Student: The target is a DM2 domain-containing protein from Marchantiales, possibly just one domain of it, and the binder is a nanobody.

Target: MVLPAVKAAAAAAAKAAKKAAPKVPKAPGAVGSHGLTKAFTVSPALKKFVGTAEISRTETMKKLWAYIKDKNLQDPMAKREIVCDETLKQLFPEKERINFLEIPRLLSAHFPKKGQS

Starting nanobody: QVQLVESGGGLVQAGGSLRLSCAASGSILDAYLVGWYRQAPGKQRELVAAIIMAGFTIYADSVKGRFTISRDNAKNTVYLQMNSLKPGDTAVYYCNLYKLDGDRWRHYWGQGTQVTVSS

The predicted pose of the binder on its target:
């Protein structure tokens, strides 16, 4: 019954033999509302790009655009067009250039299909 | 479902100004793009101006320096200030929101507002 606190299962005392040998801390509250910040396990290529195995679609979009701006990848004569460098070509195979409106669709290939997350 | 309602269109003489508004029924904070498109009779819909999630704007070449897009997130409203209007700006103007809906990115469109610029 050493589980009187959080996640305590009503049982016997010295039977703090819950499988939580070290106490599992509560989640850091990283889960946002669905559709805003829900994180997913992403493809290996996206993991390499963003530096983490799990990330939300909206946070990925922000990181991608920060990269595009930092590396000046927009065509100065056609700012709707992004010229892919070697890094972006790993995310978007066979794409020398992409239009900004394609980016959400192209990134979706790196996330689980509906119903698998 | 997000509904978009445009207003502020009308008839104006060349050289005049109009301010379009687009009220959204839901939050625009997580939109990849908030923007304005236009469609003249017999032509395809074209992008006029957009604010991208990264906070920068894109304008069609034909409206640069004359049109300004802005937004008020607290009011869930997008604006298009149109100055120095030309007859070639005559079109139906549509508000567009490209945002995450569940786990998919989707476009939402308004019904449009007519802008007519007389010579």
């Amino acid at each position: 019954m050493v589980l009187p606190a959080v996640k305590a299962a009503a049982a016997a005392a010295a039977k703090a033999a819950k499988k939580a040998a070290p106490k599992v801390p509560k989640a850091p509250g990283a889960v946002g509302s669905h559709g805003l910040t829900k994180a997913f396990t992403v493809s290996p290529a996206l993991k390499k790009f963003v530096g983490t195995a799990e990330i939300s679609r909206t946070e990925t979009m922000k990181k991608l655009w920060a990269y595009i701006k930092d590396k000046n990848l927009q065509d100065p004569m056609a700012k709707r067009e992004i010229v892919c460098d070697e890094t972006l070509k790993q995310l978007f195979p066979e794409k020398e250039r992409i239009n900004f409106l394609e980016i959400p669709r192209l990134l979706s290939a790196h996330f689980p299909k509906k119903g698998q997350s | 479902q997000v509904q978009l309602v445009e207003s502020g269109g009308g008839l104006v003489q060349a050289g005049g100004s109009l301010r379009l508004s687009c009220a959204a029924s839901g939050s625009i904070l997580d939109a990849y793009l908030v923007g304005w498109y236009r469609q003249a009779p017999g032509k395809q819909r074209e992008l006029v101006a957009a604010i991208i999630m990264a906070g920068f704007t894109i304008y069609a070449d034909s409206v640069k320096g004359r049109f300004t897009i802005s937004r008020d997130n607290a009011k869930n409203t997008v604006y298009l200030q149109m100055n120095s209007l030309k007859p070639g700006d005559t079109a139906v103007y549509y508000c567009n929101l490209y945002k995450l809906d569940g786990d998919r990115w989707r476009h939402y469109w308004g019904q449009g507002t007519q802008v007519t610029v007389s010579s």

Where is the site?

Tutor: Mostly on helices, around target Arg57, Met61, Trp65, Phe100 and Pro104, with loop residues such as Arg80. Numbering is sequential along each chain, without an antibody scheme. Every structure is computed, and every effect comes from comparing predicted interfaces, with nothing measured.

Student: In the nanobody's CDR2, Ile52 touches target Trp65 and Phe100, and Met53 touches Met61 and Lys62. Does Ile52Pro/Met53Ala retain, exceed or fall short of the starting binding?

Tutor: It is predicted to fall far short. Pro52 keeps only Trp65 and Ala53 loses steady contact, probably leaving hydrophobic surface uncovered.

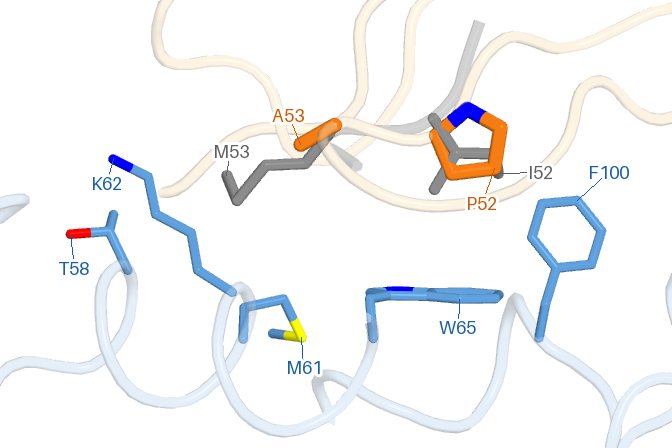
Ile52Pro/Met53Ala near target Met61, Lys62, Trp65 and Phe100, with old side chains gray, new ones orange and the target's blue. Only one of the repeated predictions is pictured each time, with dashes for its possible hydrogen bonds; the text goes by what most predictions agree on, which may be fewer bonds.

Student: CDR1's Tyr32 lies against target Met61, Trp65, Phe100 and Pro104, hydrogen-bonding to Trp65 and Phe100's backbone. Ile58 also meets target Phe100. Tyr32Leu/Ile58Leu: gain, loss or wash?

Tutor: A large predicted loss, with no reliable pose. Leucine lacks tyrosine's ring and hydroxyl, though either substitution could be responsible.

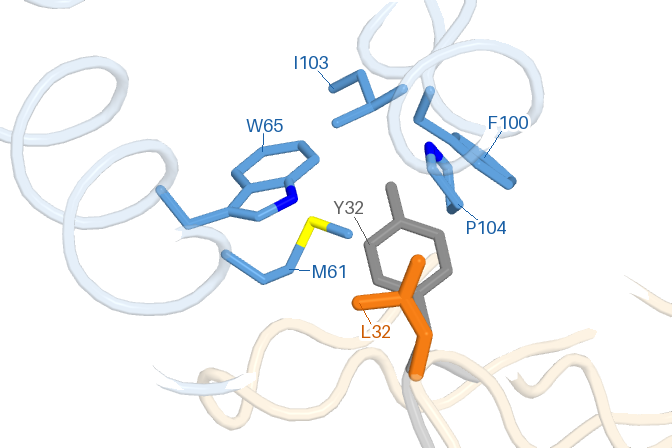
Tyr32Leu overlaid on the earlier pose, near target Met61, Trp65 and Phe100.

Student: Tyr59 has no steady target contact. Should I expect Tyr59Gly to boost binding?

Tutor: No, expect no change. Glycine makes no steady contact either, and the starting design remains the baseline.

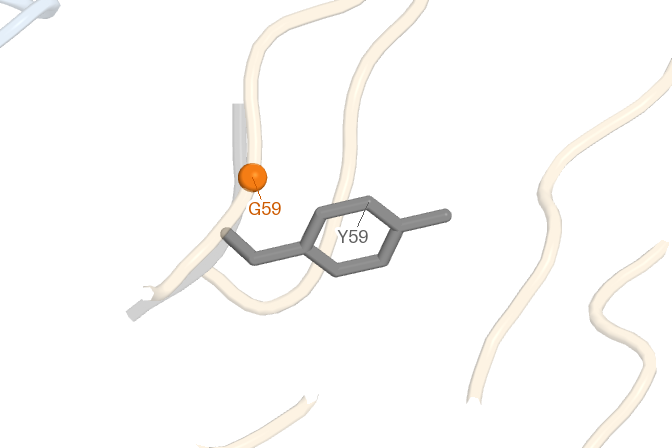
Tyr59Gly, with no target residue close enough to draw.

Student: Asp30 touches target Leu36, and CDR3's Leu100 touches Gly35 and Arg57. Would Asp30Gly/Leu100Phe leave binding unaffected?

Tutor: No, predicted binding rises, making this the baseline. The pose shifts, Gly30 only grazes Leu36, and the nanobody's Phe100 adds Leu36 to its contacts. Removing a charge beside that leucine may help, as may the ring.

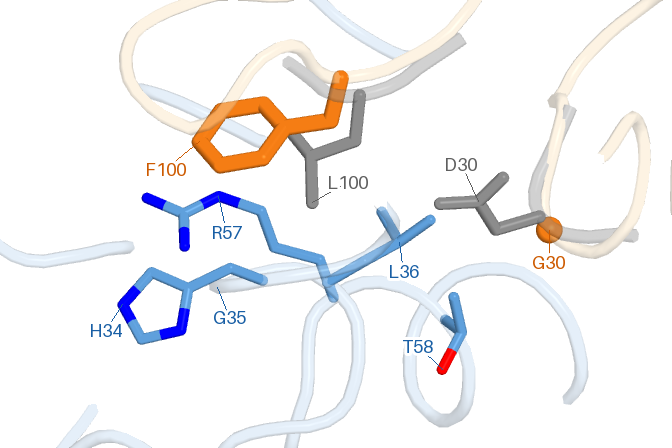
Asp30Gly/Leu100Phe near target Gly35, Leu36 and Arg57, with the old binder overlaid on the new pose.

Student: Phe56 rests on target Trp65, Lys69 and Gln74, while Tyr59 now brushes Arg80. How does Phe56Gly/Tyr59Ala compare with the baseline?

Tutor: It retains predicted binding, without being adopted. Both positions lose contact, but the pose shifts: Ala54 meets target Lys62 and Gly55's backbone hydrogen-bonds to Lys69, perhaps compensating.

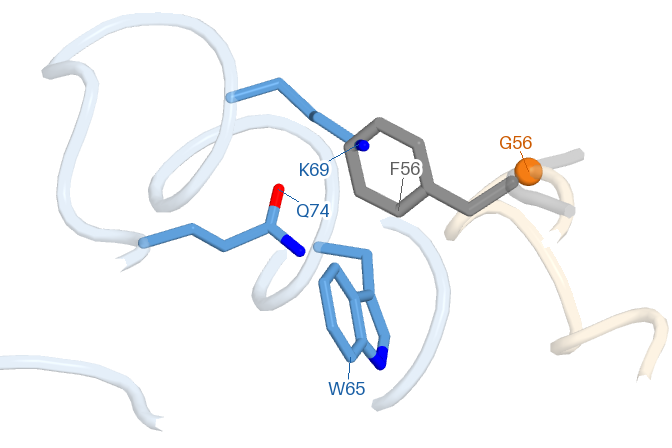
Phe56Gly near target Trp65, Lys69 and Gln74.

Student: With Tyr32 on the patch around target Met61 and Phe56 on Trp65, is Tyr32His/Phe56Ile a gain, loss or wash?

Tutor: A large computed loss, with no dependable pose. Since Phe56 proved dispensable last round, the smaller, more polar His32 is the likelier cause.

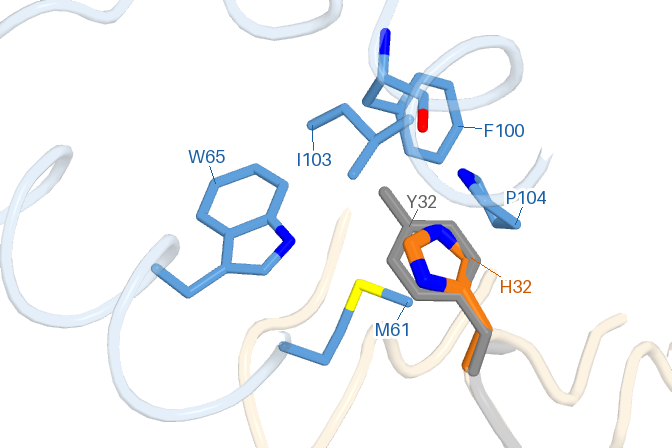
Tyr32His overlaid on the earlier pose, near target Met61, Trp65 and Phe100.

Student: Phe56 reaches target Lys69, and the nanobody's Phe100 covers Gly35, Leu36 and Arg57. Should Phe56Lys/Phe100Thr boost binding?

Tutor: No, expect a decline. Both new residues only skim the target, despite new hydrogen bonds from CDR3's backbone to Arg57. Lost hydrophobic packing or repulsion from target Lys69 could explain it.

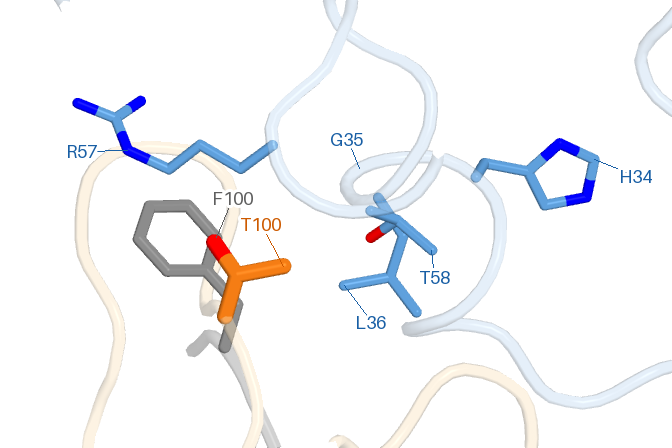
Phe100Thr near target Leu36, Arg57 and Thr58.

Student: Gly30 grazes target Leu36, and Tyr32 has its packing and hydrogen bonds. Is binding unaffected by Gly30Ala/Tyr32Lys?

Tutor: No, predicted binding drops sharply, and the pose is uncertain. A charge probably suits Tyr32's hydrophobic surroundings poorly, though Ala30 may contribute.

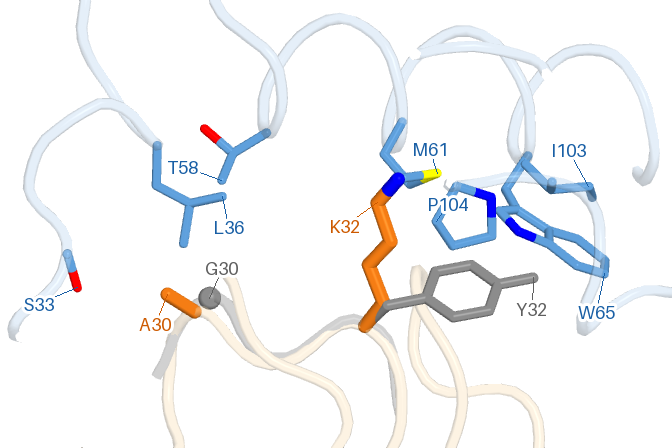
Gly30Ala/Tyr32Lys overlaid on the earlier pose, near target Leu36, Met61 and Trp65.

Student: Phe56 sits by target Trp65, and the nanobody's Phe100 by Leu36 and Arg57. Does Phe56Leu/Phe100Ile retain, exceed or fall short of baseline binding?

Tutor: It is modelled to retain it. Leu56 holds Trp65 and Lys69, and Ile100 keeps Arg57. Aliphatic side chains seem adequate here, but the baseline stays.

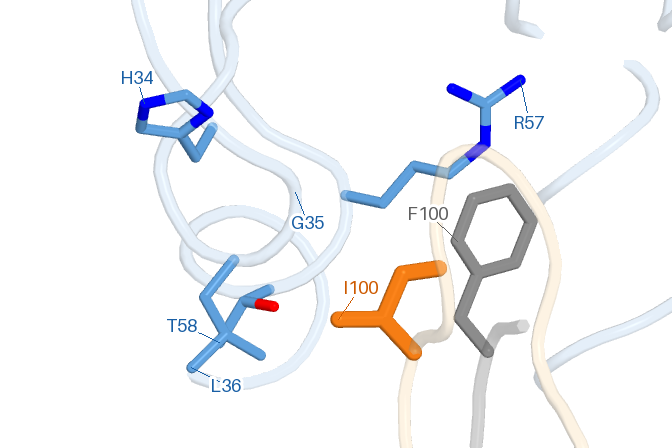
Phe100Ile near target Gly35, Leu36 and Arg57.

Student: CDR3's Lys99 just brushes target Leu36. Quick check on Lys99Tyr: gain, loss or wash?

Tutor: A predicted wash. Tyr99 settles against Leu36, but the nanobody's Trp105 leaves target Arg57, possibly cancelling the benefit.

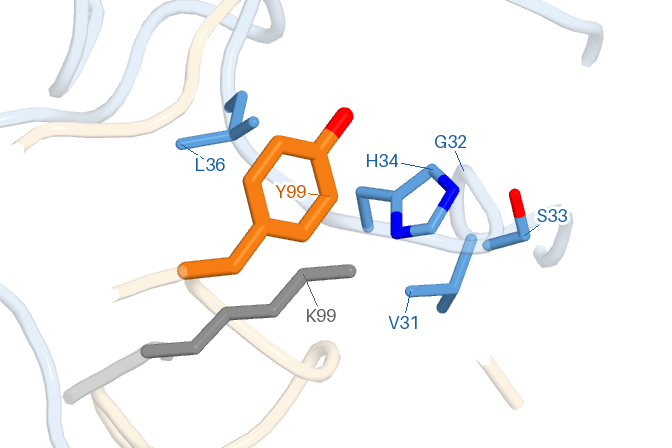
Lys99Tyr near target His34 and Leu36.

Student: Given Phe56's contacts with target Trp65, Lys69 and Gln74, should I expect a boost from Phe56Met?

Tutor: No, expect no change. Methionine keeps Trp65 and Gln74, again suggesting the ring is optional.

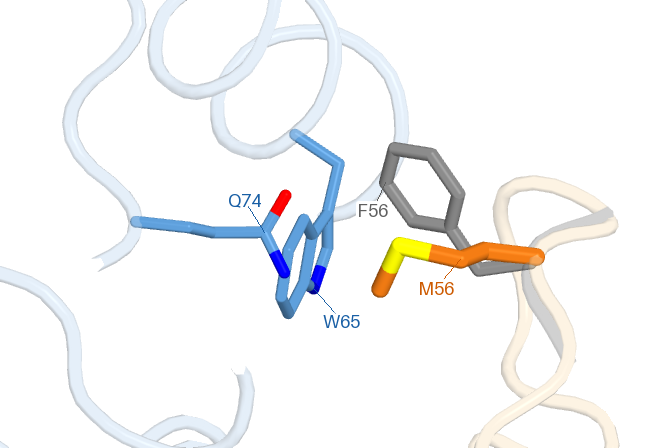
Phe56Met near target Trp65 and Gln74, with the old binder overlaid on the new pose.

Student: Ile52 contacts target Trp65 and Phe100. Is it true that Ile52Tyr leaves binding unaffected?

Tutor: No, predicted binding falls steeply, and no trustworthy pose emerges. Tyrosine is probably too bulky beside those rings.

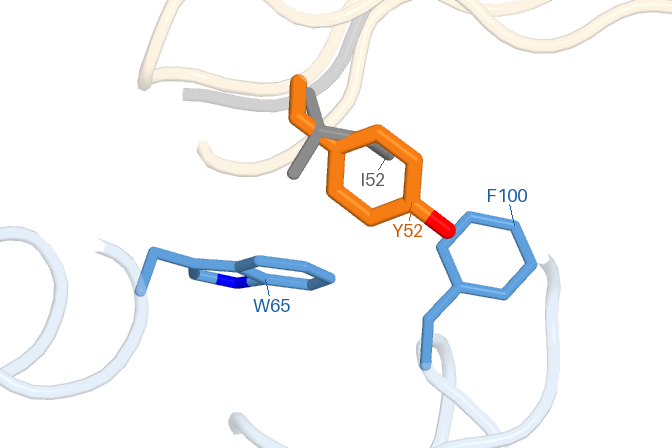
Ile52Tyr overlaid on the earlier pose, near target Trp65 and Phe100.

Student: Tyr32 hydrogen-bonds to target Trp65 and Phe100, and Leu33 leans on the latter. Where does Tyr32Trp/Leu33Thr stand against the baseline?

Tutor: Far short, by prediction. Thr33 still meets target Phe100, but Trp32 keeps only Met61 and Pro104, without the hydrogen bonds. An aromatic ring alone seems insufficient, though Thr33 may share the blame.

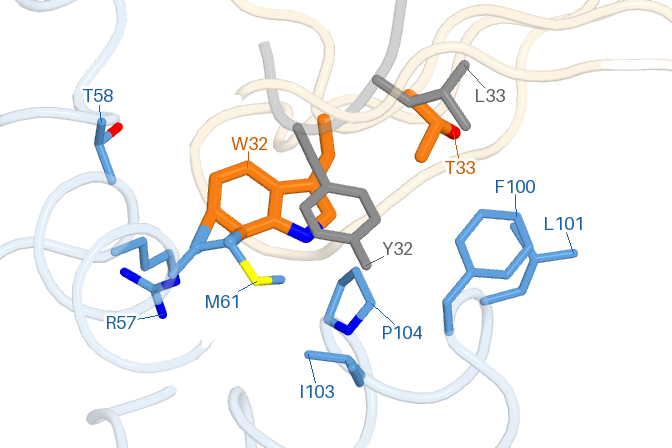
Tyr32Trp/Leu33Thr near target Met61, Phe100 and Pro104.

Student: CDR3's Tyr98 lies on target Pro104. Tyr98Ser: gain, loss or wash?

Tutor: A large modelled loss. Serine makes no steady contact and the nanobody adopts a different pose, perhaps because so short a side chain cannot support the original one.

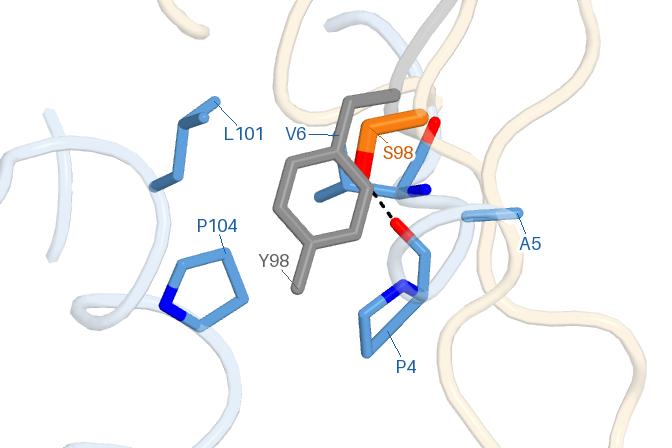
Tyr98Ser near target Leu101 and Pro104.

Student: CDR2's Ile58 now touches target Arg80 and Phe100. Should I expect Ile58Phe to boost binding?

Tutor: Yes, a boost is predicted, and this becomes the baseline. Phe58 keeps both and adds Lys79. As the pose shifts, Met53 gains target Trp65, Phe56 gains Ile68, and Ala54's backbone hydrogen-bonds to Lys69, though some contacts elsewhere go. The ring plausibly suits long basic side chains and an aromatic neighbor.

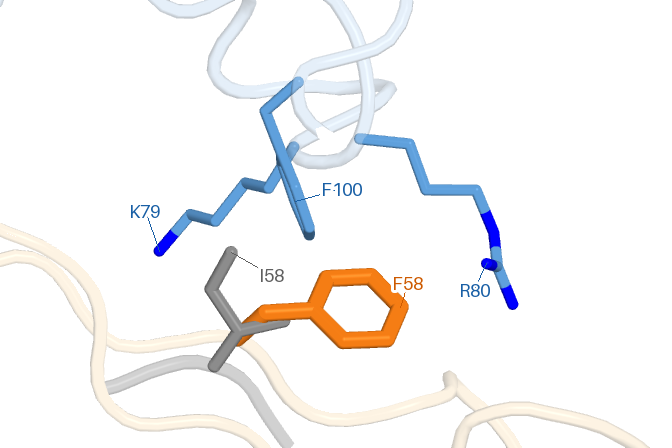
Ile58Phe near target Lys79, Arg80 and Phe100.

Student: With Phe58 against those residues and Tyr98 on target Pro104, would Phe58Tyr/Tyr98Asn leave binding unaffected?

Tutor: Yes, essentially unaffected in the prediction, so Phe58 and Tyr98 stay. Tyr58 adds a hydrogen bond to Arg80, while Asn98 only grazes Pro104. These may offset each other, or asparagine may be tolerated better than serine.

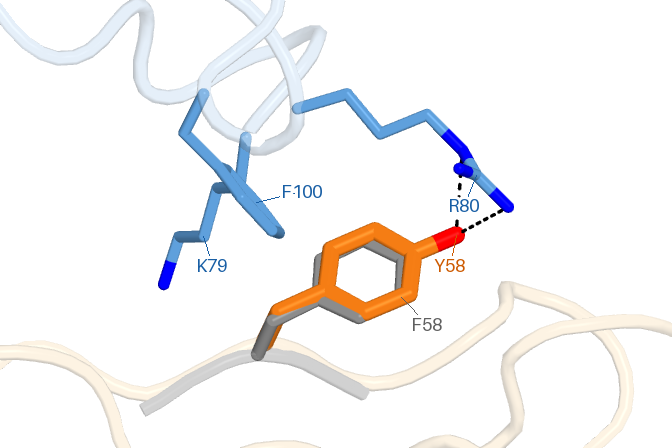
Phe58Tyr near target Lys79, Arg80 and Phe100.

Student: CDR1's Leu29 has no steady contact, and the nanobody's Phe100 now rests only on target Arg57. Does Leu29Ser/Phe100Leu retain, exceed or fall short of baseline binding?

Tutor: It is predicted to exceed it, and is kept. Ser29 stays off the target, Leu100 touches Leu36 and Arg57, and the nanobody's Asp103 backbone hydrogen-bonds to Arg57. Leucine may fit the shifted pose better, but Ser29 could matter indirectly.

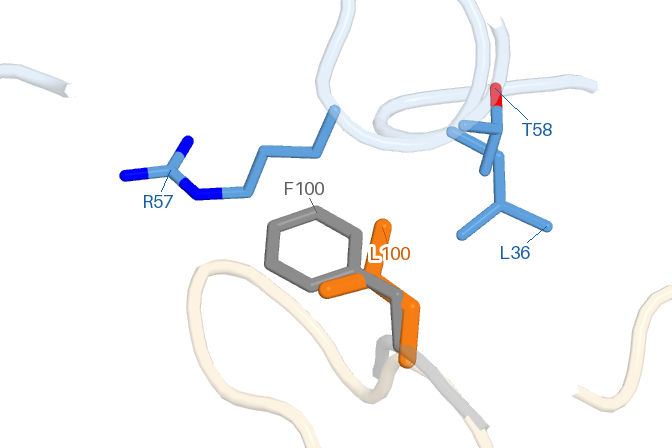
Phe100Leu near target Leu36, Arg57 and Thr58.

Student: Which design is best overall?

Tutor: That last one, with a confidently modelled interface and far better predicted binding than the start. It carries Leu29Ser/Asp30Gly/Ile58Phe, with position 100 back to leucine.

Final nanobody: QVQLVESGGGLVQAGGSLRLSCAASGSISGAYLVGWYRQAPGKQRELVAAIIMAGFTFYADSVKGRFTISRDNAKNTVYLQMNSLKPGDTAVYYCNLYKLDGDRWRHYWGQGTQVTVSS

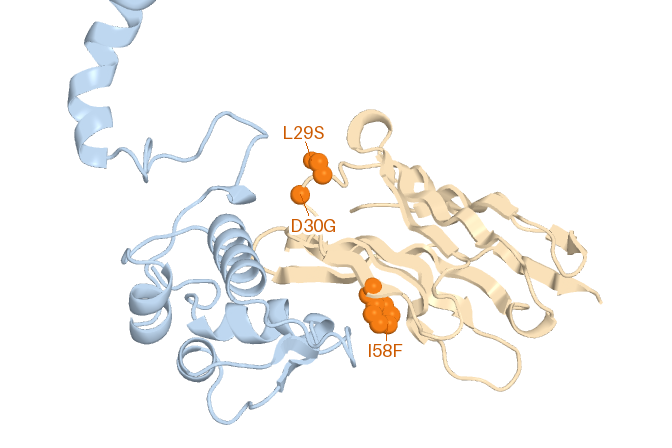
The final complex, target pale blue and binder pale orange, with side chains that differ from the start as orange spheres.

Student: What does this target want from a binder?

Tutor: The predictions favor covering target Met61, Trp65, Phe100 and Pro104. On the nanobody, that means Tyr32 with its ring and hydroxyl, though it is never changed alone, and compact, hydrophobic Ile52, supported by Leu33, Met53, Tyr98 and Trp105. They also favor an aromatic ring at 58 against target Lys79 and Arg80, and a hydrophobic residue at 100 beside Leu36 and Arg57. Positions 56, 59 and 99 look more forgiving. They argue against replacing Tyr32, tyrosine at 52, Pro52 with Ala53, serine at 98, and Lys56 with Thr100.